The binder covered two patches of its target, a CxxC-x17-CxxC domain-containing protein. One combined aromatic side chains with an arginine-rich loop and helix, and the other was a stretch of strands and loops dotted with prolines and aromatic rings. All structures and outcomes here were predicted by computation, and none was checked by experiment.

Target sequence: MVFSDKTLVCRDCGGEFVFTAGEQEFYAEKGFENEPSRCPECRRSRRQQNNSRARAPRERKMYEVVCDQCGQMTSVPFQPNGSRPVYCPDCYRSKRRDSWG

Starting binder, a 94-residue minibinder: SPSSFEMILNIIDDHDNVEYEGDIAIIKDGNVSIIIEFNEEKEEIAEVLAKDPETGKAIYYTSEIPYYDEEVYKSLSSEGKKILDLVVDFIKNQ

Predicted structure:
């Protein structure tokens, strides 16, 4: 359970980077067995590059659905197929409170 | 040291099959798309959707509206399950 900094090689740029002891502890705690394949700079660059080019509408298809408990309309980003109930926020919040009550 | 949010984004950013649309990360895990909406400035994750377009089944989690189809979870790779669990746990505790 003792970790020490480990030097890895980035698969995108070929540069060396450090997989810190703290990162290793986080991976182990969360059950990730793999090591990072990319350096922090290449990881960040992938996200930032997409963000600067992404003028995409904030739109994604939203589906209006009827709450299976109260009958009010709510909205979800997937089309329910009827196999599971869908609840609005108010009804879900009530269920959570009852569960902790 | 990095926050839990930064650690989660680092794991997402390292994924071989991740793409971004603004503040939305899209990870392809087989037929399932894991779609994560985040706010980098606030270090928040607003929601996660894991959707299988072939079956129409989904897992959707926000602090307000959970929807959970276990068949989607079962179809995820080991890594996909861990990412989904990590993100859901973060949303619950932020």
């Amino acid at each position: 359970m003792v970790f020490s900094d480990k030097t890895l090689v980035c698969r995108d740029c070929g540069g060396e980077f450090v997989f810190t002891a703290g990162e290793q502890e986080f991976y182990a705690e969360k059950g990730f067995e793999n090591e990072p394949s990319r350096c922090p700079e290449c990881r960040r660059s992938r996200r930032q590059q997409n963000n600067s080019r992404a003028r995409a509408p904030r739109e994604r298809k939203m589906y209006e659905v009827v709450c299976d408990q109260c009958g009010q309309m709510t909205s979800v980003p997937f089309q329910p197929n009827g196999s599971r109930p869908v609840y609005c926020p108010d009804c879900y919040r009530s269920k959570r409170r009852d569960s902790w009550g | 040291s990095p926050s839990s949010f930064e650690m989660i984004l680092n794991i997402i950013d390292d994924h071989d099959n991740v793409e971004y649309e603004g503040d939305i990360a899209i990870i392809k895990d087989g037929n399932v798309s894991i779609i994560i909406e985040f706010n980098e400035e606030k270090e928040e994750i607003a929601e996660v959707l894991a959707k299988d377009p072939e079956t129409g089944k989904a897992i959707y989690y926000t602090s307000e509206i959970p929807y959970y189809d276990e068949e989607v979870y079962k179809s995820l790779s080991s890594e996909g399950k861990k990412i989904l669990d990590l993100v859901v746990d973060f949303i619950k505790n932020q």

Each round applied edits to the baseline, the best binder so far. The edits came in groups, so explanations for individual positions are inferences.

Round 1, L9Q+P66V+L84F, left predicted affinity about level. Valine kept the proline's packing on target Y92 and added a backbone hydrogen bond to target Y87, but neighbouring binder residues lost contact with target P89 and R84, possibly offsetting the gain. The other edited positions had little or no target contact.

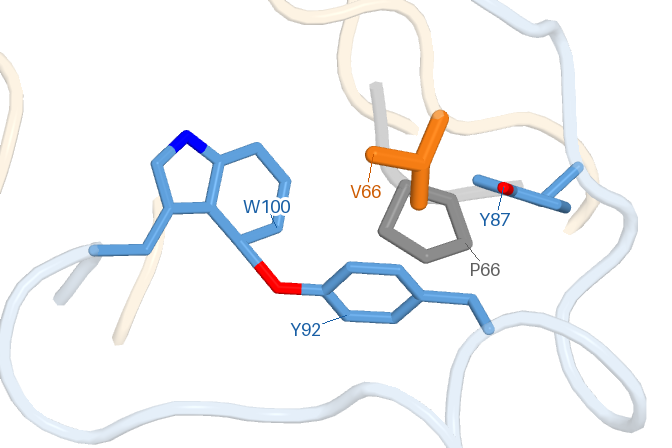
P66V near target Y87, Y92 and W100, with the old side chain gray, the new one orange and target residues blue. Dashes in these pictures mark polar contacts in a single prediction; the text counts only contacts that most of the models share.

In round 2, G22A+E64D+L86I finished roughly even in silico. Binder A22 gained a backbone hydrogen bond to target N51, and D64 a salt bridge to target R93. The isoleucine in helix 3 still touched target K30 and F32 but no longer reached F26.

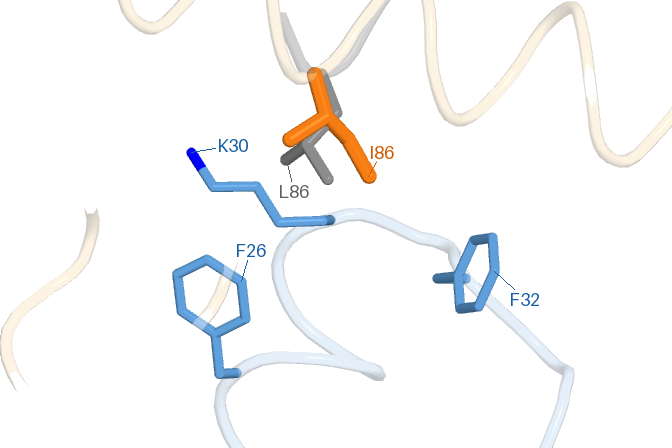
L86I beside target F26, K30 and F32.

With D13F+D16E+Y20Q in round 3, predicted affinity fell. Phenylalanine could not keep the aspartate's salt bridge to target R47, and the glutamine lost packing on target N50. Binder D16 had paired with target R11 and R38, whereas the longer glutamate made only glancing contacts, suggesting that charge alone was insufficient in this loop.

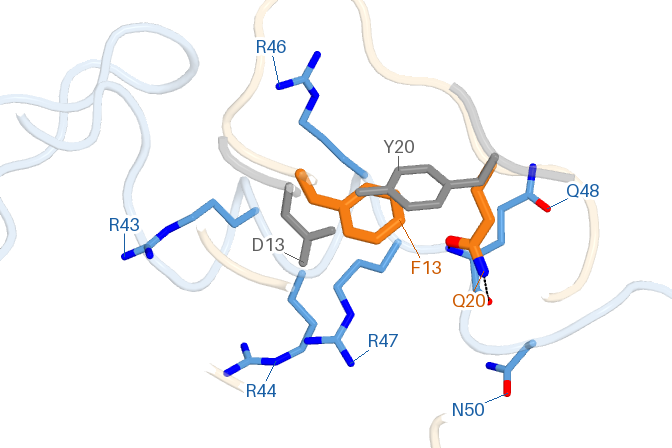
D13F and Y20Q among target R43, R46, R47 and N50.

Round 4 brought I11M+Y20W+E47D and no clear change in the prediction. Each replacement preserved its partners: methionine lay against target F26, Y27 and F32, tryptophan against target R47 and N50, and aspartate paired with target R60.

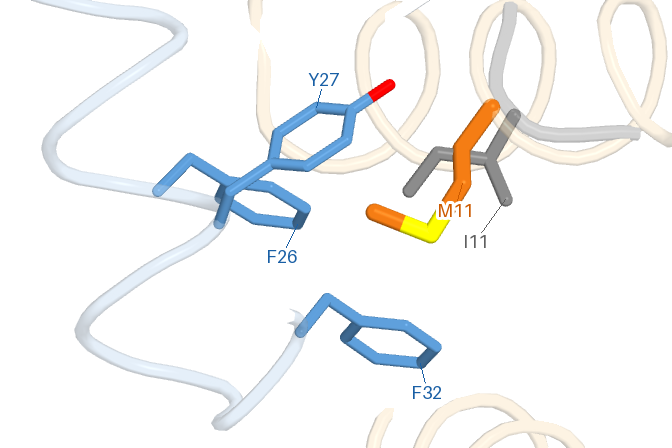
I11M against target F26, Y27 and F32.

M7T+E19A+E70Y, in round 5, underperformed in silico. The methionine in helix 1 had spanned target E23 and F26, while the shorter, more polar threonine reached only F26. Since the other edited positions hardly met the target, reduced packing was a plausible cause.

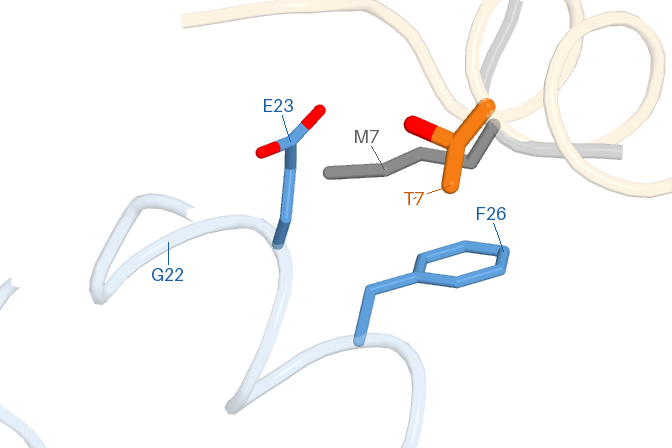
M7T near target E23 and F26.

Round 6 tried N10L+D13F+Y20K, and predicted affinity held about steady. Binder F13 again gave up the salt bridge to target R47, but binder E6 formed one, K20 hydrogen-bonded to that arginine's backbone, and L10 packed on target R43. Losing binder D13 was therefore tolerable in some combinations.

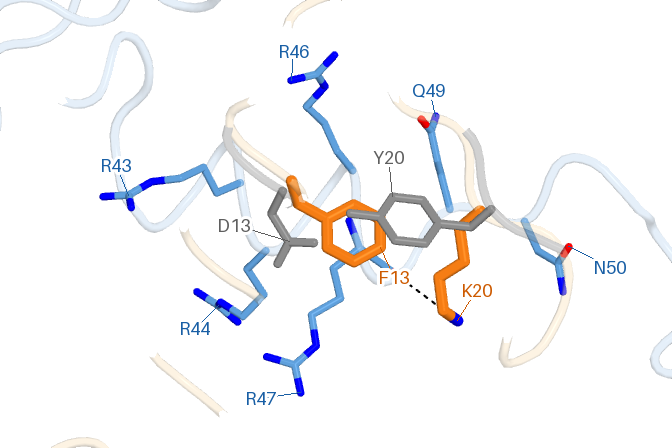
D13F and Y20K around target R43, R46, R47 and N50.

In round 7, D14E+D16P+Y67P came out far behind in the prediction. No reliable bound arrangement emerged, so the new contacts could not be read. Previously, binder D14 had hydrogen-bonded to the backbone of target S37 and R38, D16 had paired with arginines, and Y67 had rested on target F78, R84 and V86. Prolines also constrain the backbone and may have distorted the binder's loop and strand.

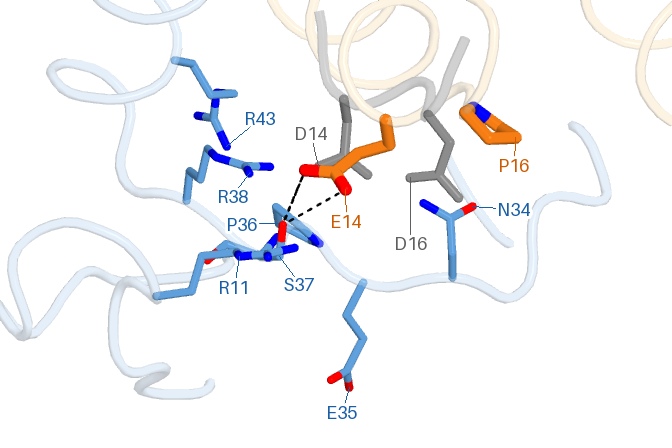
D14E and D16P by target R11, P36, S37, R38 and R43.

Round 8, P66V+E71R+D89N, came out ahead in the prediction and became the baseline. Valine has the backbone NH that proline lacks, and it again bonded to target Y87, now packing on target P89 as well as Y92. Binder N89 only brushed the target's tail, and R71 sat near the like charge of target R84. The strand pairing probably helped, although P66V had brought no net gain in round 1.

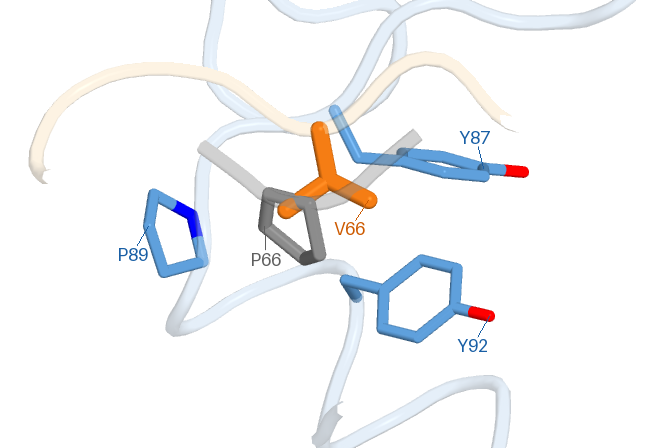
P66V alongside target Y87, P89 and Y92.

Predicted affinity rose with L9Q+E37A+T62S in round 9, and these edits were carried forward too. The edited contacts did not explain why: glutamine loosened the packing on target R47, alanine gave up a salt bridge to target R58, and serine still only grazed target P89. Elsewhere, binder D16 gained a backbone hydrogen bond to target R46.

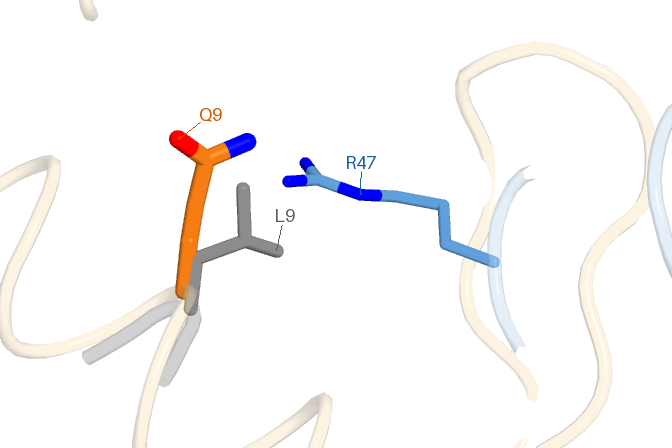
L9Q next to target R47.

Round 10's Y60L+Y61L+K92F underperformed by a wide margin in silico. In strand 5, binder L60 kept target V76 and F78 but lost P77, while L61 lost target W100. Binder F92 exchanged the lysine's hydrogen bonds to the target's tail for contacts with target Y92 and R93. Leucine may have been a poor substitute for flat rings against proline and tryptophan.

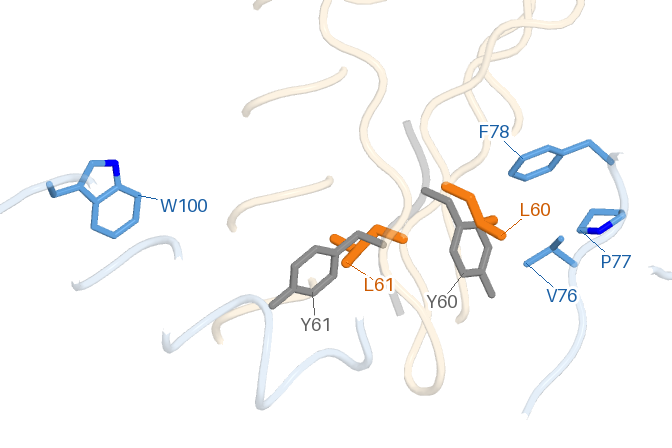
Y60L and Y61L with target V76, P77, F78 and W100.

Y20W+E47D+E70R outperformed the baseline in silico in round 11 and replaced it. Binder W20 packed on target R47 and made a backbone hydrogen bond to N50, while binder Q9 and D23 gained polar contacts with the same arginine. Binder D47 kept its salt bridge to target R60, and R70 lost the glutamate's bridge to target R84. Y20W and E47D had been part of an even result in round 4, so any benefit seemed to depend on context.

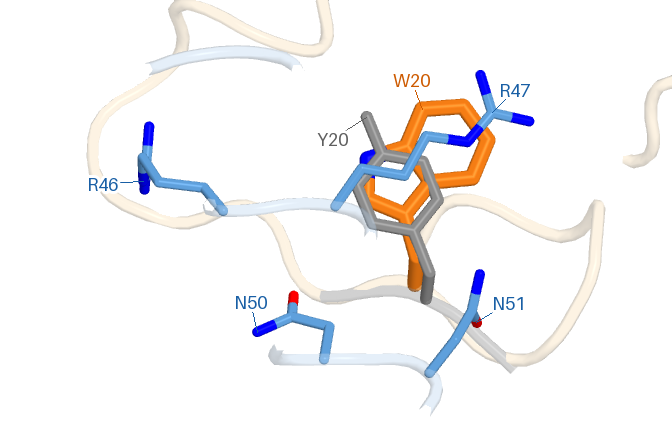
Y20W near target R46, R47, N50 and N51.

Round 12, V18Q+K57H+D69Q, made little difference to predicted affinity. Binder Q18 added a backbone hydrogen bond to target N50, Q69 bonded to target S83, and H57 stayed peripheral. Lost contacts with target R47 and N81 elsewhere may have cancelled these gains.

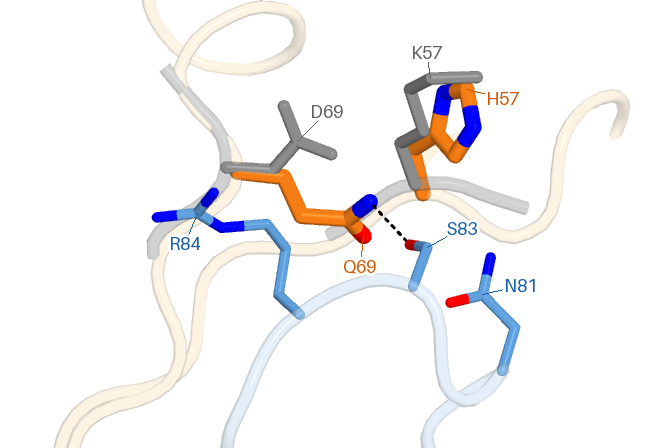
D69Q and K57H near target N81, S83 and R84.

In round 13, D14Q+E21P+L49A sent predicted affinity sharply down. The aspartate had engaged both the backbone of target S37 and R38 and the charge of R38. Glutamine, longer and neutral, abandoned these bonds and turned toward target Y27 and N34. Alanine also removed packing on target F78, while binder position 21 remained marginal. Together with round 7, this suggested a need for a short acid at binder position 14.

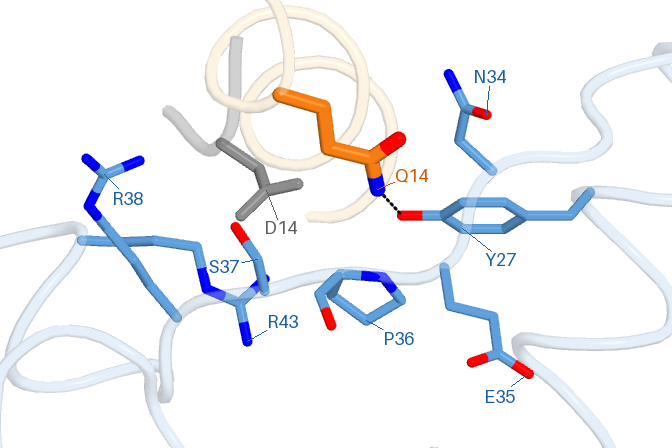
D14Q with target Y27, N34, P36, S37 and R38.

V66A+Y67H+Y68F came out behind in the prediction in round 14. Alanine preserved the valine's contacts, but histidine retained only target F78 from a broad tyrosine footprint that included P80, N81 and R84 through V86. Binder F68 kept target W100 but lost R84 and Y92. The aromatic replacements were thus the likelier cause.

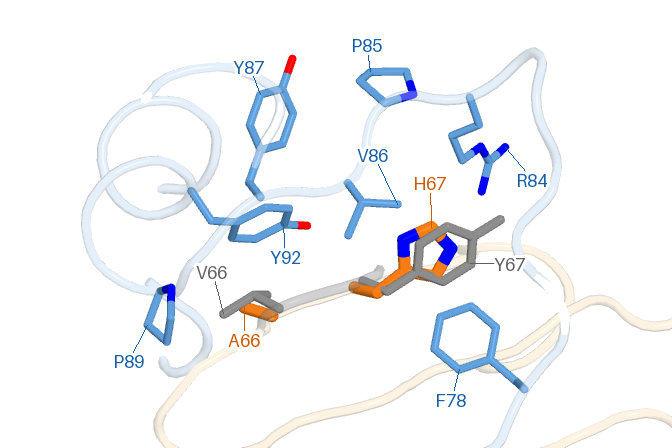
Y67H and V66A against target F78, R84, V86, Y87 and Y92.

Round 15 combined D16K+Y67L+I83V, and predicted affinity fell. Lysine put a positive charge where the aspartate had paired with target R11 and R38, and it made no lasting contact. Leucine lost the tyrosine's packing on target P80 and P85 and its hydrogen bond to N81. Binder V83 still touched target F32.

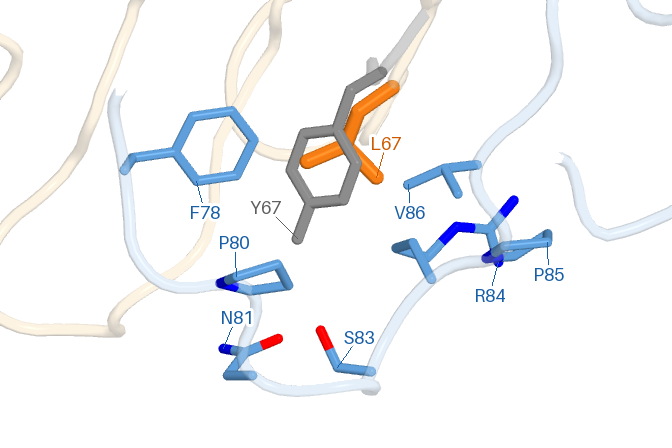
Y67L among target F78, P80, N81, R84, P85 and V86.

In round 16, W20Y+V66A+R71D underperformed in silico. Tyrosine stayed on target R47 but lacked the backbone bond to N50, and binder Q9 and D23 let go of that arginine. Alanine kept its bond to target Y87 but this time lost P89. Binder D71 made no stable contact.

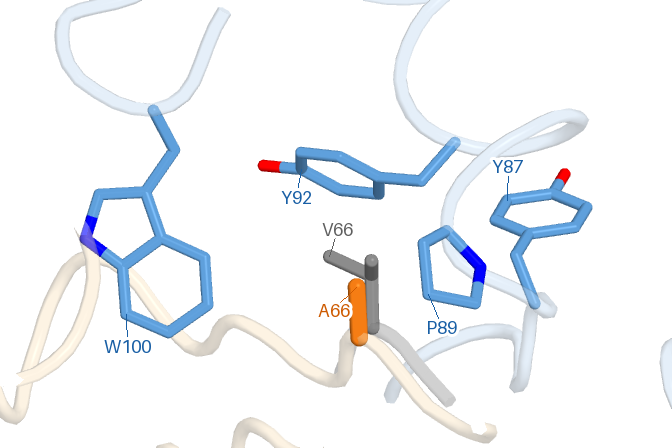
V66A beside target Y87, P89 and Y92.

The best design was the baseline from round 11, carrying L9Q+Y20W+E37A+E47D+T62S+P66V+E70R+E71R+D89N. It came out far ahead of the start in the prediction, with a confidently modelled interface.

Final binder: SPSSFEMIQNIIDDHDNVEWEGDIAIIKDGNVSIIIAFNEEKEEIADVLAKDPETGKAIYYSSEIVYYDRRVYKSLSSEGKKILDLVVNFIKNQ

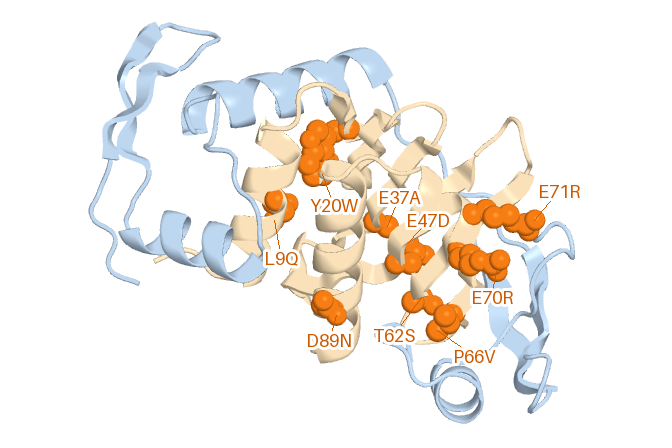
The whole final complex, with the target pale blue, the binder pale orange and side chains that differ from the start as orange spheres.

On the first patch, the predictions favored short acids at binder positions 14 and 16, facing the target's S37 backbone, R38 and R11. They also favored sizeable hydrophobic side chains at binder 7, 11 and 86 over target F26, Y27 and F32, and, in the later baseline, tryptophan at binder 20 against target R47. On the second patch, they favored a binder residue 66 able to pair its backbone with target Y87, with valine supplying packing, and tyrosines at binder 60, 61, 67 and 68 covering target P77, F78, P80, Y92 and W100. The changes to avoid, judging from grouped edits, were lengthening, neutralizing or reversing those acids, putting proline at binder 16 or 67, and shrinking M7 or those tyrosines.